An antibody Fv against the ribosomal silencing factor RsfS

The starting design is an antibody Fv that rests its CDR-H2 loop on the β-sheet of its target, the ribosomal silencing factor RsfS from Bacteroidota. All structures and binding outcomes here come from computational prediction, not measurement.

Target: MNQRLDVIVDAMQDIKAKNIVKIDLRKLTDRPTDFFVVCEGESVTQVASIADNIQMRLKRELSEHPKSVNGGLVAKWVCLDYFDTIIHVFYPETRAFYELEDLWSDGEFTTYEDV

Starting design: VH: EVQLVESGGGLVQPGGSLRLSCAASGFTFSSSLMNWVRQAPGKGLEWVGEILNYLFGYTTHYAESVKGRFTISRDDSKNSLYLQMNSLKTEDTAVYYCARKNFTVYYDDDYDYSFDPWGQGTTVTVSS VL: DIVMTQTPLSLSVTPGQPASISCKSSQSLQFSNGKSFLNWVLQKPGQSPQRLIYEASNRASGVPDRFSGSGSGTDFTLKISRVEAEDVGVYYCMQLDNGITFGQGTKLEIK

Here is the predicted structure of the unmutated complex.
């Protein structure tokens, strides 16, 4: 049981993130990390709020801090690096444009319900 | 101290292939977003494509004029960026530059969106 | 695709006089934090391109303060308060918002 992954998904749901997906990459040789957790917010403000809530929840509940936080396309795509887990919060058009999940389609996918 | 050096240019016939390299030094390559830009003789700058860093899953994106023929890759352990060019056409004749897309992700939202440095370029000539 | 349009395409300026270059984008380059994804680049004769201005108005390290950038949204301007002989070259605006595209370039020459 990975408590970090459960907290991340719950923190995404708190802020009404949509289309939450976990990608387990551990069987892939060329993987950048062990897990991707991906979601989207419907505005750039919501994207920032989701990212902030994940960081706050992981700090308060698990005493975990990110290695880095990257707003690669300036709040249209925020990456949180938690070492073995990279969290991706997208604006919807950006998620469709880059097709991150297609690139890593050989991973094991888990989808979560919108709340 | 921050430096990019391209290599691998040369003369090639139409339909041929060529692989360009870009060696990086003086900065953390694995965190950088990398790009190829070209300039045909007497013409302006044309973006070729980009490869994002490991955080963004190494995603790539290409200009329509090269999509399906060119492939960008990187080897973070060697601080190297590559451009594999296949099915070359005479209109691919250009000086090819690698360039870093800078941004500093400040925790307090102070982003630096710049395109720096550029390499010195390597010349690709596609002719019979 | 975001189209970048520069005017003029060519400038001939007496040393010591000001110069101004306009760049227009087909879509807004303004981000939610108020900053614009617009850079200015200079390519001097025989050299690779070099960064002048980032985020529309910030001078890159080592760029003289006679260079200034302004504008937001879709309309941007690069100004040189007093042109010097070393300023000759081709100036490009470029957008970094959605993909990357360059203006056509503005060639600056000394009269």
């Amino acid at each position: 049981m990975n408590q970090r992954l459960d907290v991340i998904v719950d923190a995404m749901q708190d802020i009404k993130a949509k289309n939450i997906v976990k990608i387990d990459l551990r069987k892939l040789t060329d993987r950048p990390t062990d897990f991707f957790v991906v979601c989207e917010g419907e505005s750039v403000t919501q994207v920032a709020s989701i990212a902030d809530n994940i960081q706050m929840r992981l700090k308060r509940e698990l005493s975990e801090h990110p290695k880095s936080v990257n707003g690669g396309l300036v709040a249209k795509w925020v990456c949180l690096d938690y070492f073995d887990t990279i969290i991706h919060v997208f604006y919807p058009e950006t998620r469709a444009f880059y097709e991150l999940e297609d690139l890593w389609s050989d991973g094991e996918f888990t989808t979560y319900e919108d709340v | 101290e921050v430096q990019l050096v391209e290599s691998g240019g040369g003369l090639v016939q139409p339909g041929g292939s060529l692989r360009l390299s870009c060696a990086a030094s003086g900065f953390t390559f694995s965190s950088s977003l990398m790009n190829w830009v070209r300039q045909a003789p007497g013409k302006g700058l044309e973006w070729v494509g980009e490869i994002l860093n490991y955080l963004f899953g190494y995603t790539t994106h290409y200009a329509e004029s090269v999509k399906g023929r060119f492939t960008i890759s990187r080897d973070d352990s060697k601080n190297s960026l590559y451009l594999q060019m296949n099915s070359l056409k005479t209109e691919d004749t250009a000086v090819y530059y690698c360039a870093r897309k800078n941004f500093t992700v400040y925790y307090d939202d102070d982003y630096d969106y710049s395109f720096d440095p550029w390499g010195q370029g390597t010349t690709v000539t596609v002719s019979s | 695709d975001i189209v970048m349009t520069q005017t003029p395409l060519s400038l001939s300026v007496t040393p010591g006089q000001p110069a101004s270059i306009s760049c227009k984008s087909s879509q807004s380059l303004q981000f939610s934090n108020g900053k614009s994804f617009l850079n200015w680049v200079l390519q001097k004769p025989g050299q690779s391109p070099q960064r002048l201005i980032y985020e529309a108005s910030n001078r890159a390290s080592g760029v003289p303060d006679r260079f200034s950038g302004s504008g937001s949204g879709t309309d941007f301007t690069l100004k040189i308060s007093r042109v010097e002989a070393e300023d000759v070259g081709v100036y490009y605006c470029m957008q970094l918002d959605n993909g990357i595209t360059f203006g056509q370039g503005t060639k600056l020459e000394i009269k």

Binder residues carry H: or L: for heavy or light chain and are numbered sequentially along each chain; target residues have no prefix. In CDR-H2, H:Leu52 and H:Phe56 both meet Trp77, H:Tyr54 and H:Leu55 lie over Asp81 and Ile86, and the H:Gly57 backbone hydrogen-bonds to Trp104. CDR-H3 follows the stretch from Val69 to Val74, with CDR-L1 also touching Val74. In CDR-L3, L:Asp97 forms a salt bridge with Lys76. Each candidate is compared with the parent, the best design so far.

1. With tyrosine in place of H:Leu55, the candidate is predicted to bind far worse. The leucine fits against Asn70, Asp81 and Ile86 on the sheet, whereas the tyrosine variant cannot be placed reliably. The ring is probably too bulky for this spot.

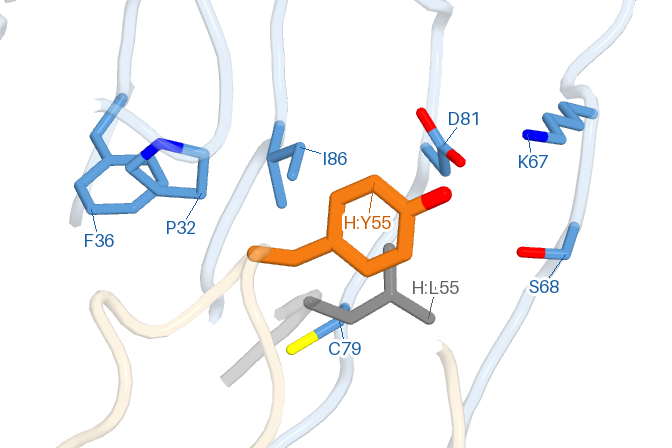
Tyrosine (orange) in place of H:Leu55 (gray), overlaid on the parent's pose, with target residues including Cys79, Asp81 and Ile86 in blue. Each close-up shows one of several predicted models, with close polar atoms joined by dashes; a bond that most other predictions lack is treated as absent in the text.

2. Leucine in place of L:Asn98 is predicted to stabilize the complex. The asparagine only grazes Phe97, while leucine settles against both Glu93 and Phe97, suggesting that this helical patch prefers a nonpolar partner. Elsewhere, H:Tyr106 gains contact with Val69 and Val78. This candidate becomes the parent.

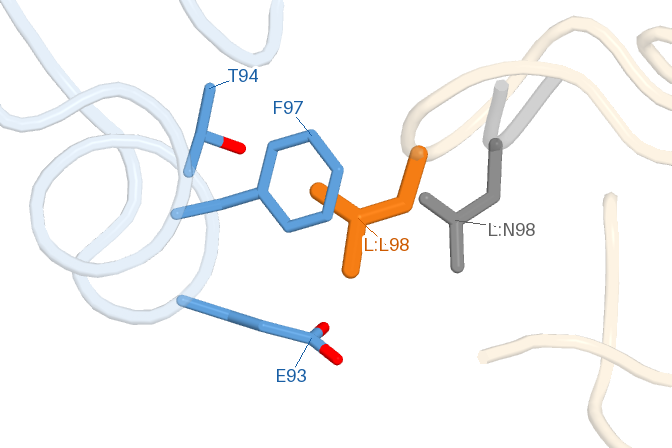
Leucine in place of L:Asn98, beside Glu93, Thr94 and Phe97.

3. Tyrosine in place of H:Phe56, together with phenylalanine in place of L:Leu98, gives a far poorer predicted binder. The tyrosine keeps Trp77 and Cys79 but trades Gly72 for Leu73; the light-chain phenylalanine keeps Phe97 but trades Glu93 for Tyr98. H:Tyr106 loses its new contacts and L:Phe37 leaves Val74, so one or both larger side chains may shift how the Fv sits.

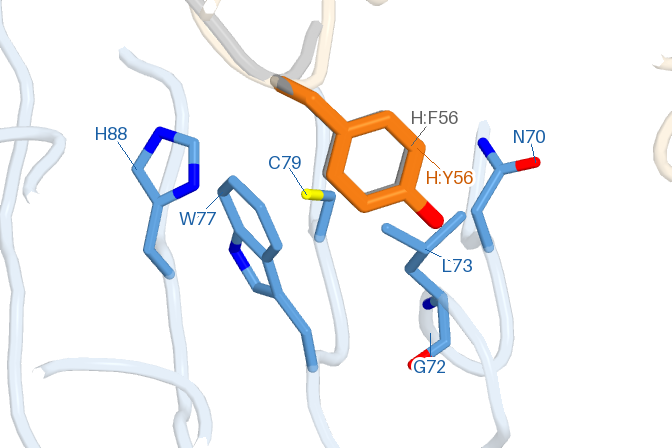
Tyrosine in place of H:Phe56, with Gly72, Leu73, Trp77 and Cys79.

4. The candidate with tryptophan in place of H:Leu33 and threonine in place of H:Leu55 is predicted to bind better. Neither residue at H:33, in CDR-H1, touches the target consistently here. Threonine exchanges the leucine's contacts for Cys79, H:Tyr54 gains a hydrogen bond to Lys67, and H:Phe56 moves from Gly72 to Asn70, although L:Phe37 loses Val74. A smaller residue at H:55 may let the loop settle onto the sheet, but the two effects cannot be separated. Both mutations are carried forward.

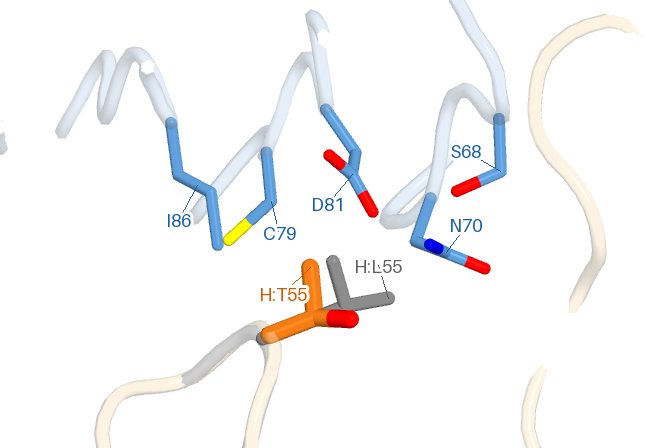
Threonine in place of H:Leu55, near Asn70, Cys79, Asp81 and Ile86.

5. Histidine in place of L:Leu96 makes a better predicted binder. This CDR-L3 position has no lasting contact with the target before or after, so the contacts do not explain the gain. The histidine is kept.

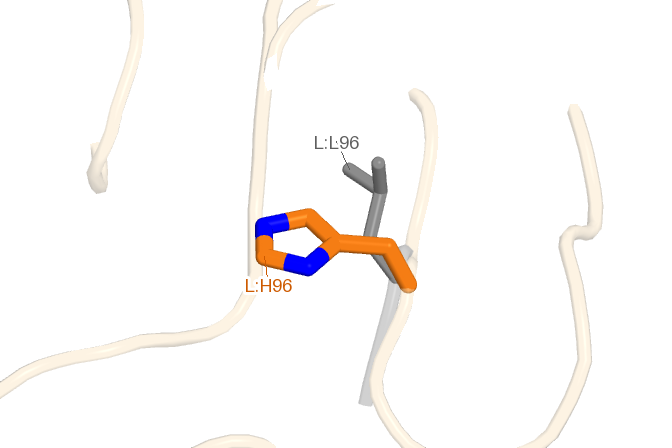
Histidine in place of L:Leu96, with no target residue close enough to draw.

6. Aspartate in place of H:Leu52 and histidine in place of H:Tyr113 are together predicted to destabilize the complex severely. In the parent, the leucine lies against Trp77 and Tyr98 and the tyrosine against Val74; the candidate has no dependable pose. Burying a carboxylate against aromatic rings is a likely cost, though the histidine may contribute.

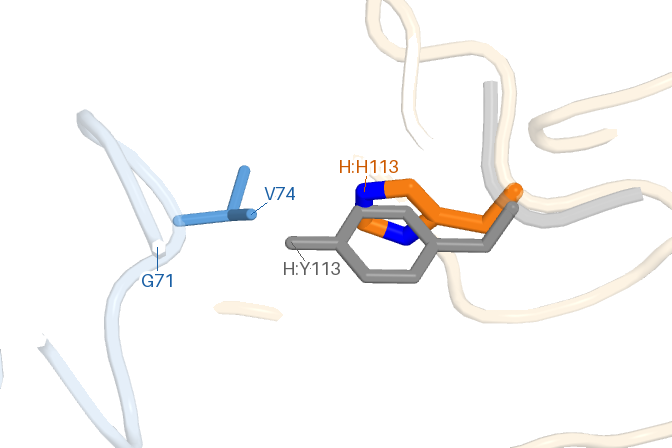
Histidine in place of H:Tyr113, overlaid on the parent's pose near Gly71 and Val74.

7. With glycine in place of H:Thr104 and aspartate in place of H:Val105, the Fv is predicted to bind better. These CDR-H3 positions only skim the stretch from Val69 to Val74, before and after, and H:Tyr111 loses its contact with Val74. The contacts offer no clear reason, although glycine might let the loop adopt a more comfortable shape. Both mutations join the parent.

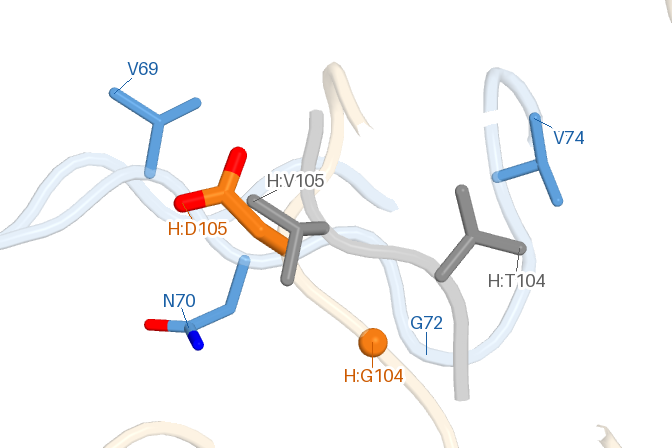
Glycine in place of H:Thr104 and aspartate in place of H:Val105, with Val69, Asn70, Gly72 and Val74.

8. Phenylalanine in place of H:Leu52, paired with isoleucine in place of H:Phe56, is predicted to bind much worse. The new ring at H:52 still meets Trp77 and Tyr98, and H:His61 gains Tyr98. Isoleucine, however, touches Trp77 and His88 while giving up Asn70, Gly72 and Cys79. A branched side chain may cover the sheet less well than a flat ring, though crowding at H:52 is also possible.

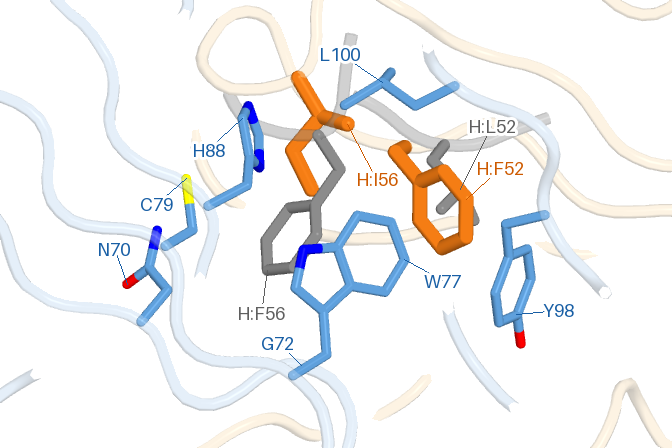
Phenylalanine in place of H:Leu52 and isoleucine in place of H:Phe56, around Trp77, Cys79, His88 and Tyr98.

9. Alanine in place of L:Asp97 is predicted to destabilize the complex greatly. The salt bridge to Lys76 disappears, and farther away H:Tyr107 loses a hydrogen bond to Asp52. The alanine backbone now hydrogen-bonds to Lys76 and L:Phe31 leans on that lysine, but these apparently cannot replace the charge pairing.

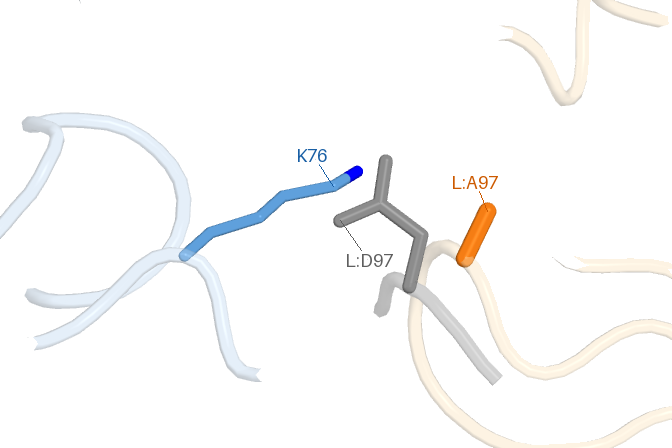
Alanine in place of L:Asp97, next to Lys76.

10. Putting aspartate in place of H:Gly57 yields a much poorer predicted binder. The glycine backbone hydrogen-bonds to Trp104, and with aspartate no convincing pose emerges. This part of CDR-H2 may need glycine's small size or its freedom in backbone angles.

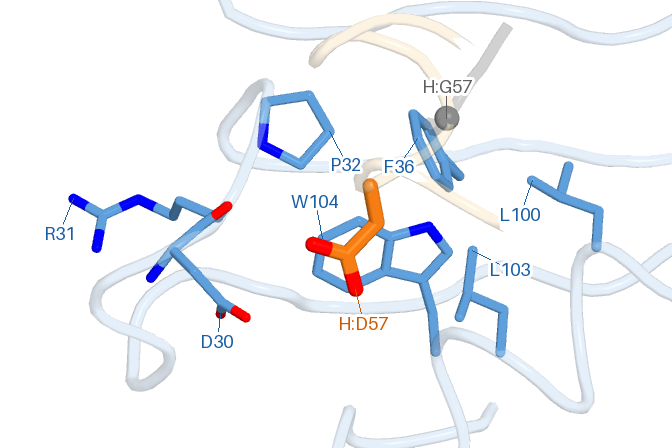
Aspartate in place of H:Gly57, overlaid on the parent's pose among Asp30, Pro32, Phe36 and Trp104.

11. A candidate carrying leucine in place of H:Tyr54 and isoleucine in place of H:Thr59 is predicted to bind worse. Both original residues touch the target only lightly in this parent. Leucine now rests on Pro32, isoleucine on Trp77, Tyr98, Leu100 and Leu103, and H:Trp33 reaches Trp77. The added packing does not explain the loss; perhaps tyrosine better suits the charged Lys67 and Asp81 nearby.

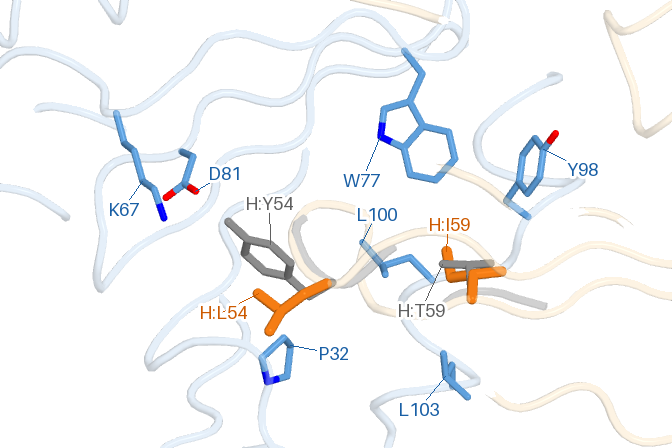
Leucine in place of H:Tyr54 and isoleucine in place of H:Thr59, with Pro32, Lys67, Trp77, Tyr98 and Leu100.

12. Tyrosine in place of H:Leu52 plus aspartate in place of H:Thr59 makes a far poorer predicted binder. The leucine sits on Trp77 and Tyr98, and the threonine brushes those rings, Leu100 and Leu103. The candidate's pose is too uncertain to read, but either extra bulk or a charge could disturb this hydrophobic patch.

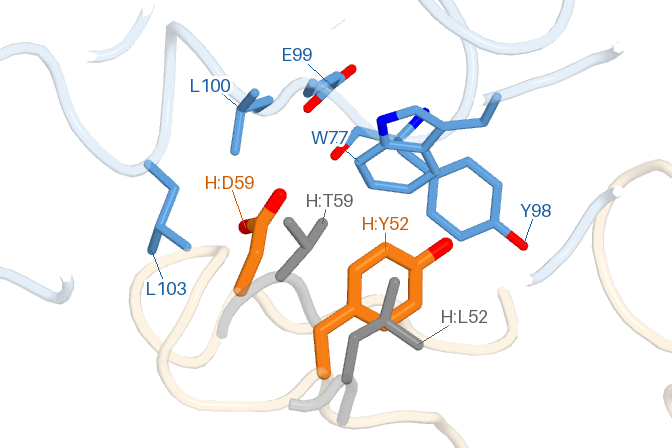
Tyrosine in place of H:Leu52 and aspartate in place of H:Thr59, overlaid on the parent's pose by Trp77, Tyr98, Leu100 and Leu103.

13. With valine in place of H:Tyr58 and tyrosine in place of L:Phe31, predicted binding is essentially unchanged. Valine gives up Pro32 and only brushes Leu103 and Trp104, while the light-chain ring stays on Val74. Both positions seem tolerant, unless their effects cancel. The parent is retained.

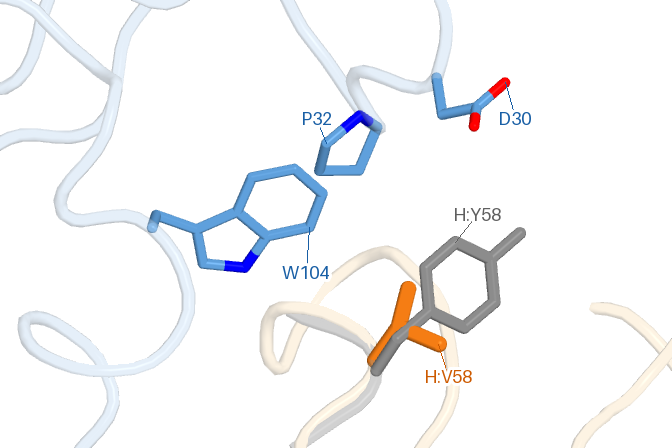
Valine in place of H:Tyr58, near Asp30, Pro32 and Trp104.

14. Tyrosine in place of H:Thr55 is predicted to destabilize the complex markedly. The ring lies on Asn70 and Asp81 instead of Cys79. New hydrogen bonds link H:Tyr54 and H:His61 to the target backbone and H:Tyr106 to Asp52, but H:Tyr106 loses its backbone pairing with Val69 and H:Tyr107 its bond to Asp52. As in candidate 1, tyrosine seems too large, here apparently displacing CDR-H3.

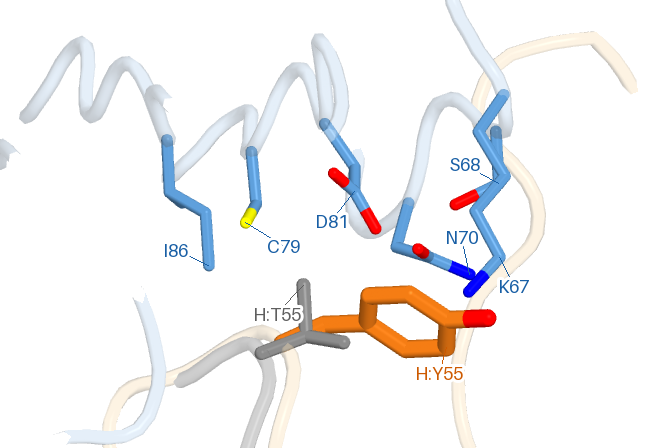
Tyrosine in place of H:Thr55, with Asn70, Cys79 and Asp81.

15. Combining leucine in place of H:Tyr54 with tryptophan in place of L:Leu98 gives a poorer predicted binder. Leucine again exchanges the tyrosine's light contacts for packing on Pro32. Tryptophan keeps Glu93 and Phe97 and adds Thr94, and L:Phe31 gains Val44. The mutation shared with candidate 11 is the natural suspect, but neither candidate isolates it.

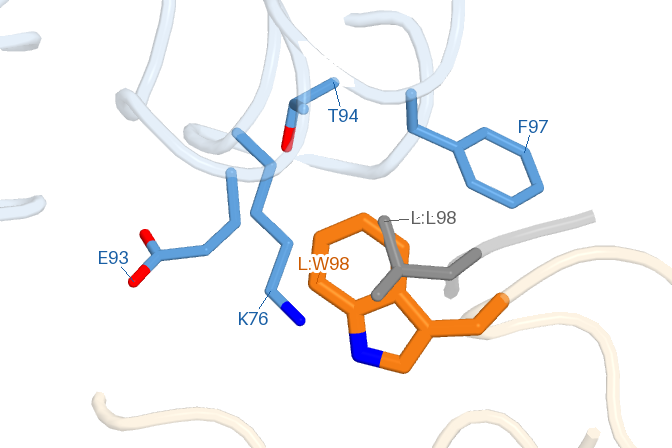
Tryptophan in place of L:Leu98, beside Lys76, Glu93, Thr94 and Phe97.

16. With phenylalanine in place of H:Gly57, the candidate is predicted to bind far worse. The ring finds Pro32, Phe36, Ile86 and His88, and some packing is gained elsewhere, but the backbone bond to Trp104 goes. H:Tyr106 also loses its backbone pairing with Val69, and H:Tyr107 its packing there. Making room for a side chain appears to cost more than the new contacts return.

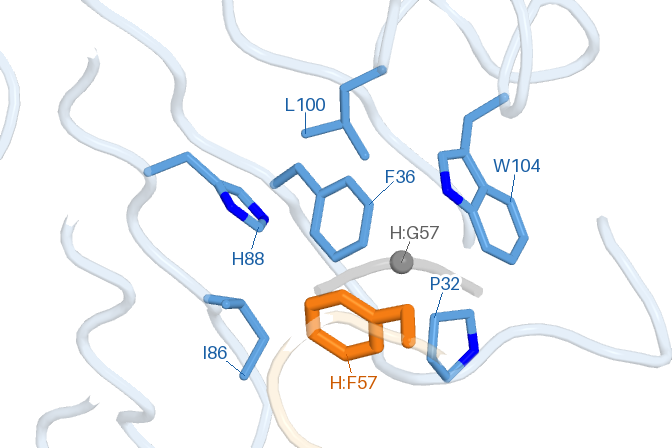
Phenylalanine in place of H:Gly57, among Pro32, Phe36, Ile86, His88 and Trp104.

17. Leucine in place of H:Tyr107 and threonine in place of L:Asp97 are jointly predicted to destabilize the complex. The tyrosine hydrogen-bonds to Asp52 and Gln55 and rests on Val69, and the aspartate pairs with Lys76; neither replacement holds a steady contact. H:Tyr106 also loses Asn70 and its backbone bond to Val69. Lost polar interactions on either chain could be responsible.

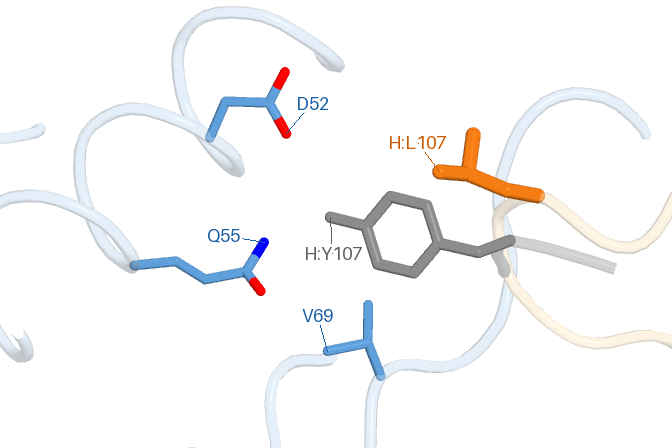
Leucine in place of H:Tyr107, with Asp52, Gln55 and Val69.

The best design overall is candidate 7, which carries H:Trp33, H:Thr55, H:Gly104, H:Asp105, L:His96 and L:Leu98. It is predicted to bind far better than the start, with a confidently modelled interface in which H:Trp33 touches Gly72 and Leu73.

Final design: VH: EVQLVESGGGLVQPGGSLRLSCAASGFTFSSSWMNWVRQAPGKGLEWVGEILNYTFGYTTHYAESVKGRFTISRDDSKNSLYLQMNSLKTEDTAVYYCARKNFGDYYDDDYDYSFDPWGQGTTVTVSS VL: DIVMTQTPLSLSVTPGQPASISCKSSQSLQFSNGKSFLNWVLQKPGQSPQRLIYEASNRASGVPDRFSGSGSGTDFTLKISRVEAEDVGVYYCMQHDLGITFGQGTKLEIK

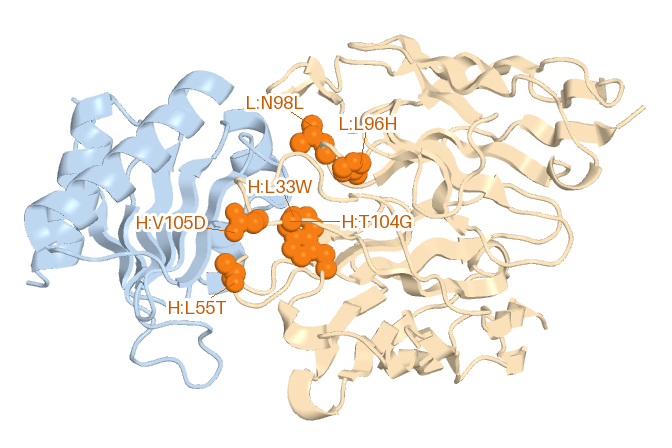
The final complex, with the target pale blue, the binder pale orange and the side chains that differ from the start as orange spheres.

Against RsfS, the predictions favor a closely fitted CDR-H2: leucine at H:52 on Trp77 and Tyr98, phenylalanine at H:56 across Trp77 and Cys79, a compact residue such as threonine at H:55, and glycine at H:57 with its backbone bond to Trp104. In CDR-H3 they favor tyrosines at H:106 and H:107, pairing with the Val69 backbone and reaching Asp52 and Gln55, respectively. In CDR-L3 they favor aspartate at L:97 opposite Lys76 and leucine at L:98 on Phe97.

The clearest things to avoid, each shown by a single mutation, are tyrosine at H:55, a charged or bulky side chain at H:57, and loss of the charge at L:97. Paired mutations argue less directly against changing H:Leu52, H:Tyr54, H:Phe56 or H:Tyr107, or putting a charge at H:59. Extra packing alone is a poor guide, since several candidates add it and are still predicted to bind worse.